The site on this HNH endonuclease from Clostridium poses a problem of mixed chemistry: aromatic and aliphatic side chains lie beside a helix rich in lysine and aspartate. A binder has to cover the greasy surface while giving the neighbouring charges acceptable partners.

The target sequence is: MPIKKLCSYSGCNVLVDYGTKYCYKHRTKDKERYKDYRRSRLQDKEEKARQEFYNSTEWKNMRDLVIKKCFGIDIVEYYKTGQIIMGYTVHHIIELKEDWEKRLDINNLIYLSQENHVKIHKMMERSKEDKDKVIEMLLELKARFEQEFILEKEEKNK

The starting design, an 86-residue minibinder, is: SKKKRFLKGMEKFVKKEMKELAKFGGIFSAEEIDNTPPEKLLPVFEKIEAAVVANPDVTPDHIRELKTLKVSIEQFLKVRKAELAK

Modelled complex:
């Protein structure tokens, strides 16, 4: 006579063969739980990598350079209103989650006040279209700033 | 003008950063740096740089900050020179 036990799922009364953990119904849920577990582990690894990146010497060097090149000023506010306000955070224009390879690309970095960082974050969350428009605007403002204030392209034969 | 306001912000930033390094180097008061005219910013920075480098507690972060601050000072003076020529 085959030995039976209860399905191991909490509150389930279906009998299964000894050595089988779940009934048919809960075997499906175990697979979904495993998929959710793998997804959670990947997210934890990615978060750990981002934490390690933000603590890295490479990030600190690039962050400092970005701040110094804009003189600690939020250039979005400067171009929108003409006001000079201090930045607060170095923002990745294309997020780390979307393009890890751009994490140290100076052209992907912009120094923002806390107020503008929150506004831009909210706009980027509204839709893909709004996100793409914000990205384009931020890149355009960086390019304008560099042309106007970063006079690095001196002629060699001068 | 809008660009002249930004230029004033650039100077403020540069002096703020110079004061932090000068404090570490044990040279110049905050008031002395605040009163430094733009044409003397590089000579004053060079004295701050020498004092920072000579400090036995100097770190790679201090050396990086000196390098990036020099870029900011030079950029400020370039923009200022261009604005004065108008």
């Amino acid at each position: 006579m085959p030995i039976k036990k209860l399905c191991s799922y909490s509150g389930c009364n279906v009998l299964v063969d000894y050595g089988t953990k779940y009934c048919y119904k809960h075997r499906t849920k175990d697979k979904e739980r495993y998929k959710d577990y793998r997804r959670s582990r990947l997210q934890d690894k990615e978060e750990k990598a981002r934490q390690e990146f933000y603590n890295s010497t490479e990030w600190k060097n690039m962050r400092d350079l970005v701040i110094k090149k804009c003189f600690g000023i939020d250039i979005v506010e400067y171009y929108k209103t003409g006001q000079i306000i201090m930045g607060y955070t170095v923002h990745h224009i294309i997020e780390l989650k979307e393009d890890w390879e751009k994490r140290l690309d100076i052209n992907n970095l912009i120094y923002l006040s806390q107020e503008n960082h929150v506004k831009i974050h909210k706009m980027m969350e509204r839709s893909k279209e709004d996100k793409d428009k914000v990205i384009e605007m931020l890149l355009e403002l960086k390019a304008r700033f560099e042309q106007e204030f970063i006079l690095e392209k001196e002629e060699k034969n001068k | 003008s809008k660009k002249k306001r930004f230029l004033k912000g650039m100077e403020k930033f540069v002096k703020k950063e110079m004061k932090e390094l000068a404090k570490f180097g044990g040279i110049f008061s905050a008031e002395e740096i605040d009163n430094t005219p733009p044409e003397k910013l590089l000579p004053v920075f060079e004295k701050i740089e020498a004092a920072v480098v000579a400090n036995p507690d100097v770190t790679p972060d201090h050396i990086r900050e000196l390098k990036t601050l020099k870029v900011s000072i030079e950029q400020f003076l370039k923009v200022r020179k261009a604005e004065l020529a108008k």

The structures are computed, and every effect on binding is a judgement drawn from how a prediction rates the interface, with nothing measured.

Helix 1 of the binder sets Phe6 among the target's Ile73, Tyr78, Ile84, Phe145 and Phe149, and lays Met10 and Phe13 against the target's Phe71. Further along, its Glu17 pairs with the target's Lys68. Helix 4 runs beside the target's helical stretch from Asn61 to Lys68, using Arg64, Thr68 and Ser72, and reaches the target's Phe149 with Gln75 and Val79. Each step is made on the running best and compared with it.

The first step combines F13Y in helix 1 with V79F in helix 4, and is predicted to be helpful. The binder's Tyr13 stays against the target's Lys68, Phe71 and Gly72 but lets go of Ile67, while its Phe79 replaces valine against the target's Phe149. A hydroxyl may suit the polar edge of the patch, and a ring offers Phe149 more surface, but the credit cannot be divided. Both mutations enter the running best.

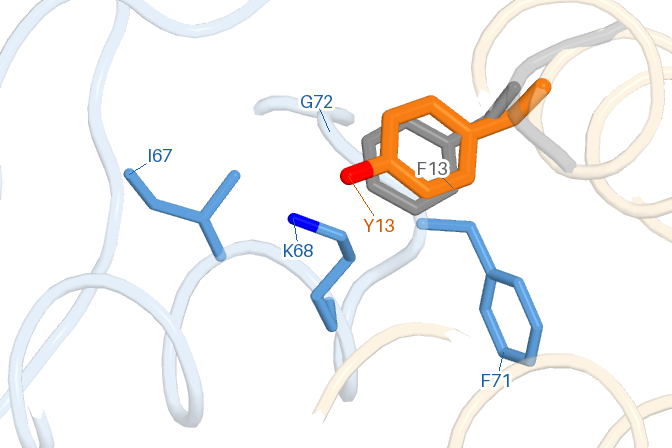
F13Y beside the target's Ile67, Lys68, Phe71 and Gly72, with the old side chain in gray, the new one in orange and target residues in blue. Throughout, dashed lines are the polar contacts of just the one model drawn; the text goes by what most predictions agree on, which may be fewer bonds.

E65Q, in helix 4, is predicted to be harmless. The binder's Glu65 forms a salt bridge with the target's Lys68 but also sits near the like charge of Asp64, whereas glutamine only grazes both. An attraction and a repulsion probably disappear together. The running best is unchanged.

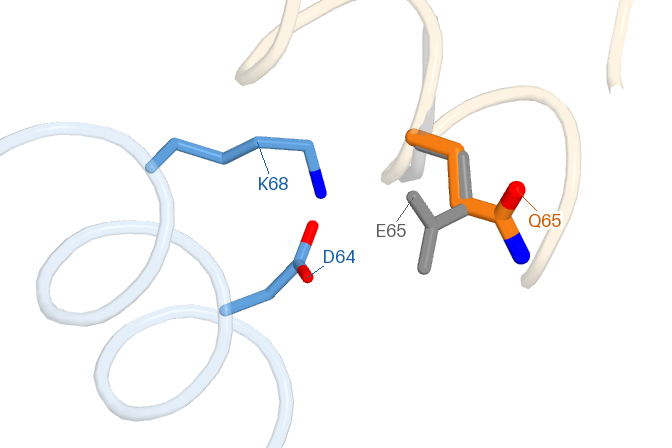
E65Q with the target's Asp64 and Lys68.

Shortening an acid in helix 1 with E17D is predicted to be very harmful. The binder's Asp17 still makes the salt bridge to the target's Lys68, but no longer lies against that side chain, and its Arg5 loses a hydrogen bond to the backbone of the target's Gly82. Charge alone seems insufficient here, and glutamate's extra methylene may provide both reach and packing. Glu17 stays.

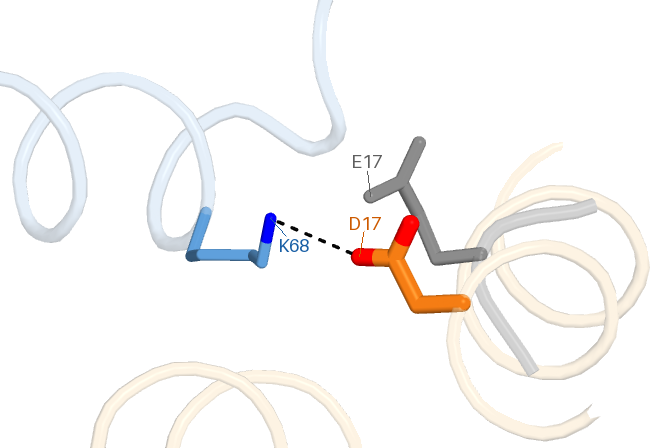
E17D with the target's Lys68.

The next step pairs F6N with Y13V, both in helix 1, and the predicted effect is severely harmful. The binder can no longer be placed reliably on the target. Its Phe6 had filled the hydrophobic cluster around the target's Ile73, Tyr78 and Phe149, a poor home for a small amide, and valine is unlikely to span the surface that Tyr13 covered. Either loss could be responsible, and both rings are retained.

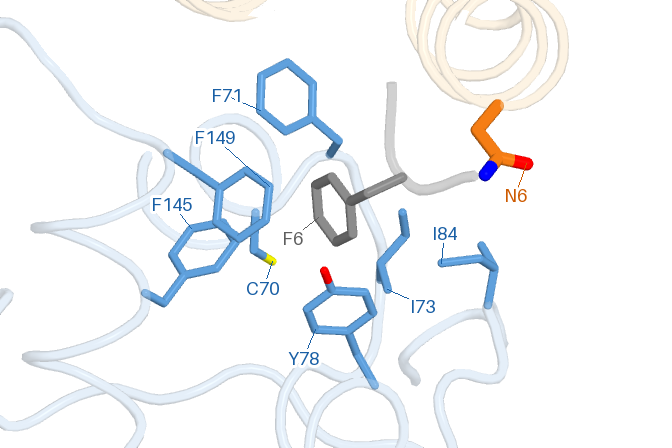
F6N, laid onto the earlier design's pose, among the target's Cys70, Phe71, Ile73, Tyr78, Ile84, Phe145 and Phe149.

V14F, also in helix 1, is predicted to be harmful. The binder's Val14 rests on the target's Phe71, yet the larger phenylalanine hardly reaches it. The pose shifts, the binder's Met10 trades the target's Phe149 for Ile73 and Ile84, and the hydrogen bond from its Arg5 is lost. The ring apparently cannot fit where valine does, so it is dropped.

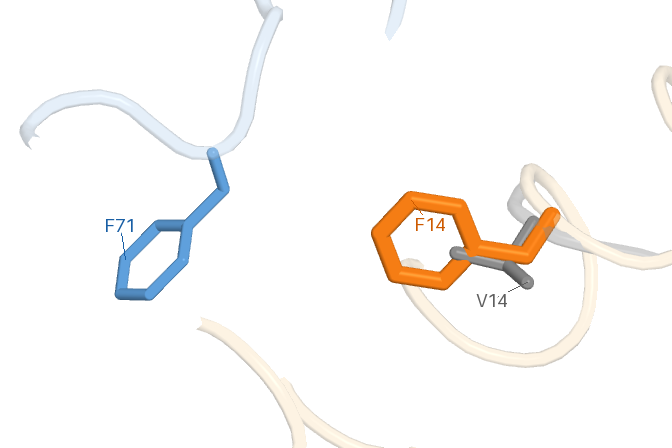
V14F near the target's Phe71, with the old binder laid onto the new pose.

With G9P, the prediction is for a helpful change. The binder's Gly9, in helix 1, has no lasting contact with the target, while proline sets its ring against the target's Ile84. Proline usually strains a helix, but here the added nonpolar contact, and perhaps a stiffer backbone, seem to outweigh that cost and the lost contact between the binder's Lys2 and the target's Tyr78. Pro9 joins the running best.

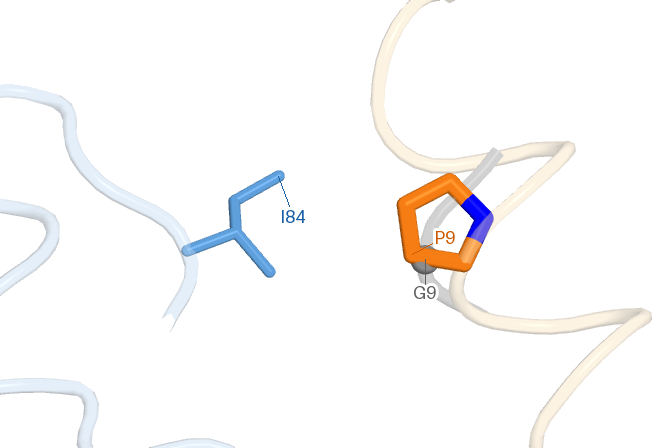
G9P with the target's Ile84.

Together in helix 4, E65K and S72I are predicted to be strongly harmful. The binder's Lys65 gives up the salt bridge to the target's Lys68. Its Ile72 touches the target's Lys68, Lys69 and Phe71, but cannot make serine's hydrogen bond to the Lys68 backbone. Since E65Q shed the same salt bridge without penalty, suspicion falls on isoleucine, though a new positive charge near Lys68 could also hurt. Neither is kept.

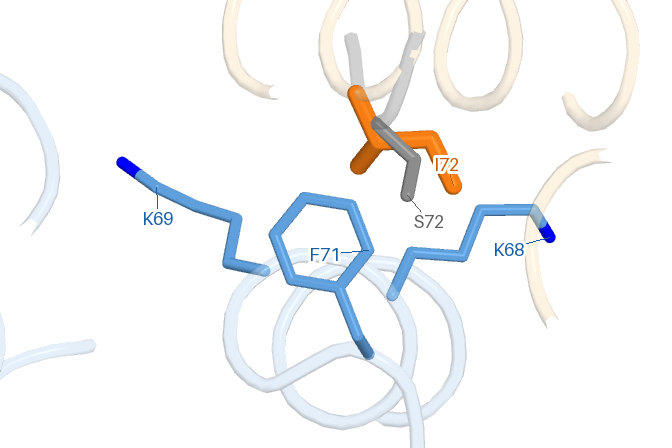
S72I with the target's Lys68, Lys69 and Phe71.

K3R, near the start of helix 1, comes out as harmless in the prediction. Arginine keeps the contact that the binder's Lys3 makes with the target's Phe149 and adds one with Glu148, without forming a salt bridge. Either long, basic side chain appears to serve, and lysine remains.

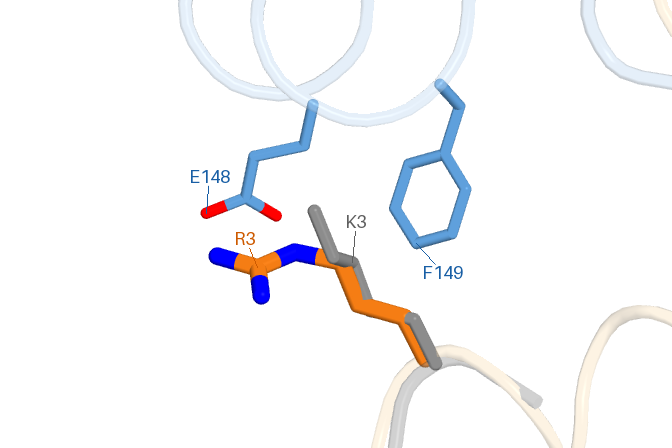
K3R with the target's Glu148 and Phe149.

M10F, in helix 1, is predicted to be very harmful. The binder's Met10 lies against the target's Phe71, and with phenylalanine there no dependable binding arrangement emerges. Both are hydrophobic, so shape is the likely issue: methionine can bend into a space that a rigid ring may overfill. The running best keeps Met10.

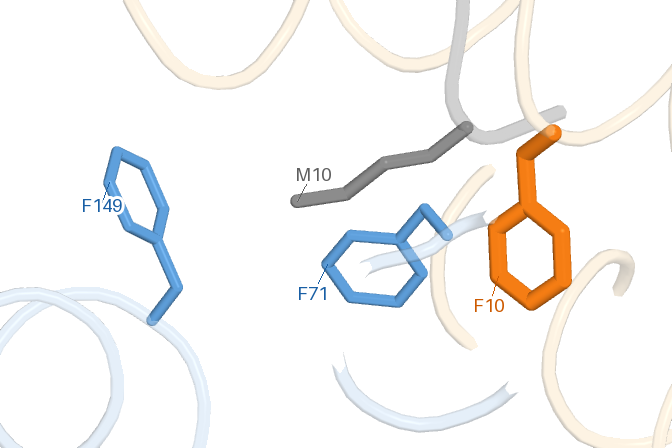
M10F with the target's Phe71 and Phe149.

E65Q returns, now in the design carrying Pro9, and is again predicted to be harmless. The binder's Gln65 withdraws from the target's Asp64 and Lys68 as before, and its Thr68 picks up a hydrogen bond to that lysine. Nothing is gained overall, so the mutation is not adopted.

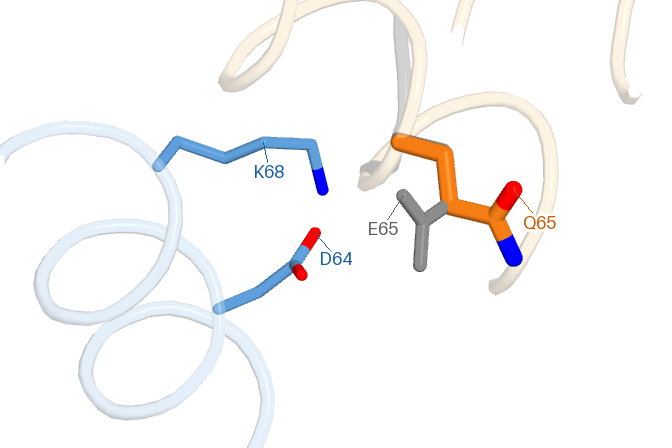
E65Q beside the target's Asp64 and Lys68.

Combining K3R and V14I in helix 1 is predicted to be neutral. The binder's Arg3 again touches the target's Glu148 and Phe149, while its Ile14 only brushes the Phe71 that valine leaned on. Because K3R alone made little difference, isoleucine seems tolerable where phenylalanine was not, probably because it is closer to valine in shape. The running best stands.

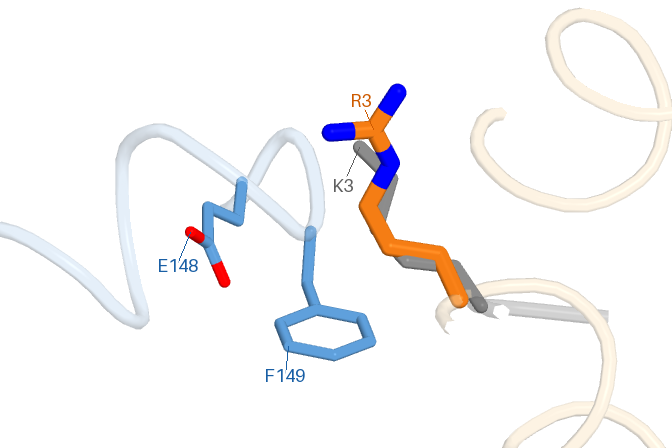
K3R beside the target's Glu148 and Phe149.

For L69F with Q75R, both in helix 4, the predicted outcome is very harmful. The binder's Phe69 presses on the target's Lys68, which leucine scarcely met, and its Glu17 loses packing against that lysine. The binder's Arg75 keeps glutamine's hydrogen bond to the backbone of the target's Lys69 and gains a salt bridge to Glu146, but brings a positive charge close to Lys69. This step cannot separate the two effects, and the pair is discarded.

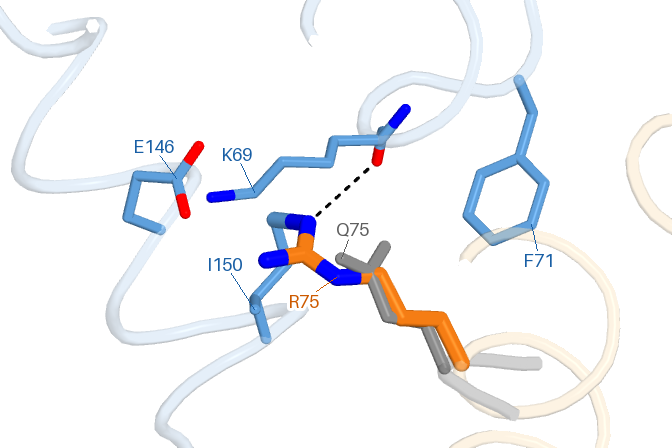
Q75R with the target's Lys69, Phe71, Glu146 and Ile150.

R5E in helix 1, made alongside S72T in helix 4, is predicted to be severely harmful. The binder's Arg5 had hydrogen-bonded to the backbone of the target's Gly82 and leaned on Ile84, whereas glutamate cannot donate that bond and makes only glancing contact. The binder's Thr72 touches the target's Lys68 and Phe71 but loses serine's backbone hydrogen bond, despite having a hydroxyl. Either loss may explain the result, and neither mutation goes forward.

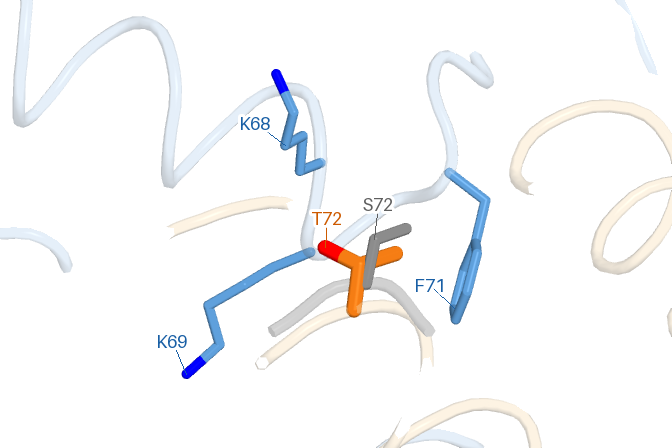
S72T with the target's Lys68, Lys69 and Phe71.

On its own, L69F is predicted to be very harmful. Once more the binder's new ring settles on the target's Lys68, and its Glu17 stops packing there. This echoes E17D and suggests that the ring disturbs a pairing worth more than the contact it adds. It could account for the earlier result with Q75R, leaving that arginine's own effect unknown. Leu69 stays.

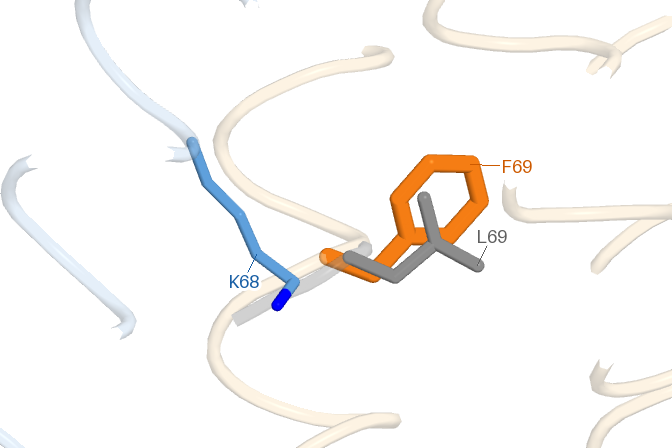
L69F with the target's Lys68.

D61E, in helix 4, is predicted to be harmless. Neither acid makes a persistent contact with the target, so the extra length has little to act on. The running best keeps Asp61.

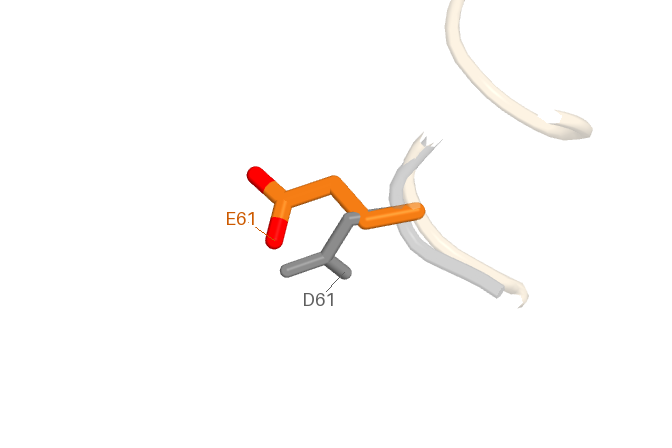
D61E, with no target residue close enough to be drawn.

The prediction for S72E, in helix 4, is strongly harmful. The binder's Ser72 donates a hydrogen bond to the backbone of the target's Lys68, and with glutamate the complex has no trustworthy pose. Nearby lysines might seem to invite an acid, but a carboxylate facing a backbone carbonyl is a poor match. Along with the isoleucine and threonine variants, this points to a tight spot that needs a small donor, and serine is retained.

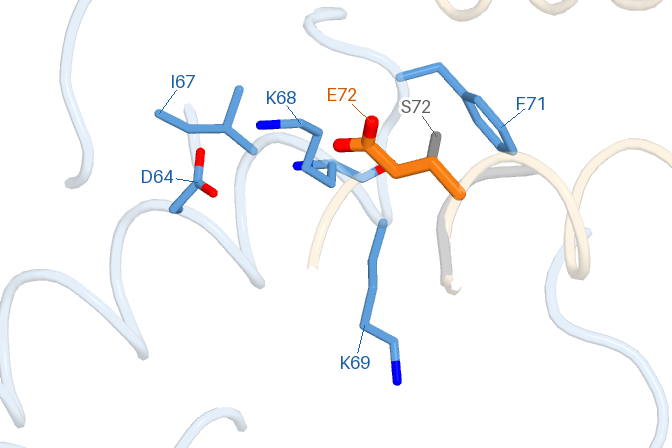
S72E, laid onto the earlier design's pose, with the target's Asp64, Ile67, Lys68, Lys69 and Phe71.

P56E, in a binder loop, is predicted to be harmless. Neither proline nor glutamate engages the target steadily, which fits the lack of effect, and the mutation is not taken up.

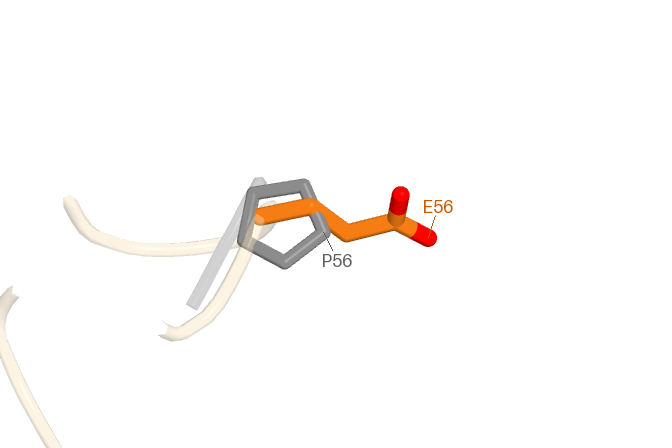
P56E, with no target residue near enough to show.

The best design overall carries G9P, F13Y and V79F. It is predicted to be far better than the start, with a confidently modelled interface.

Its sequence is: SKKKRFLKPMEKYVKKEMKELAKFGGIFSAEEIDNTPPEKLLPVFEKIEAAVVANPDVTPDHIRELKTLKVSIEQFLKFRKAELAK

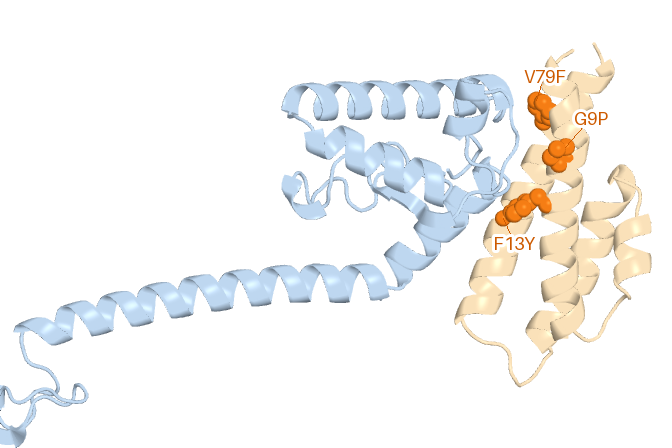
The whole final complex, with the target in pale blue, the binder in pale orange and the side chains that differ from the start as orange spheres.

The predictions favor a binder that covers the target's hydrophobic patch with closely fitted side chains. On helix 1, that means Phe6 in the cluster of the target's Ile73, Tyr78, Ile84 and Phe149, Pro9 against the target's Ile84, and flexible Met10 and compact Val14 against the target's Phe71. The binder's Tyr13 and Phe79, favored as a pair, extend the cover around the target's Phe71 and Phe149.

Along the polar edge, the predictions favor exact geometry: a full-length Glu17 on the binder, lying along the target's Lys68, and a small Ser72 bonding to that lysine's backbone. The binder's Arg5 and Gln75 also bond to the target's backbone, though neither is tested alone. Binder positions 3, 56, 61 and 65 accept some variation without predicted gain. What the predictions disfavor is phenylalanine at binder positions 10, 14 or 69, a shorter acid at 17, anything tried in place of serine at 72, and removing the rings at 6 and 13 together.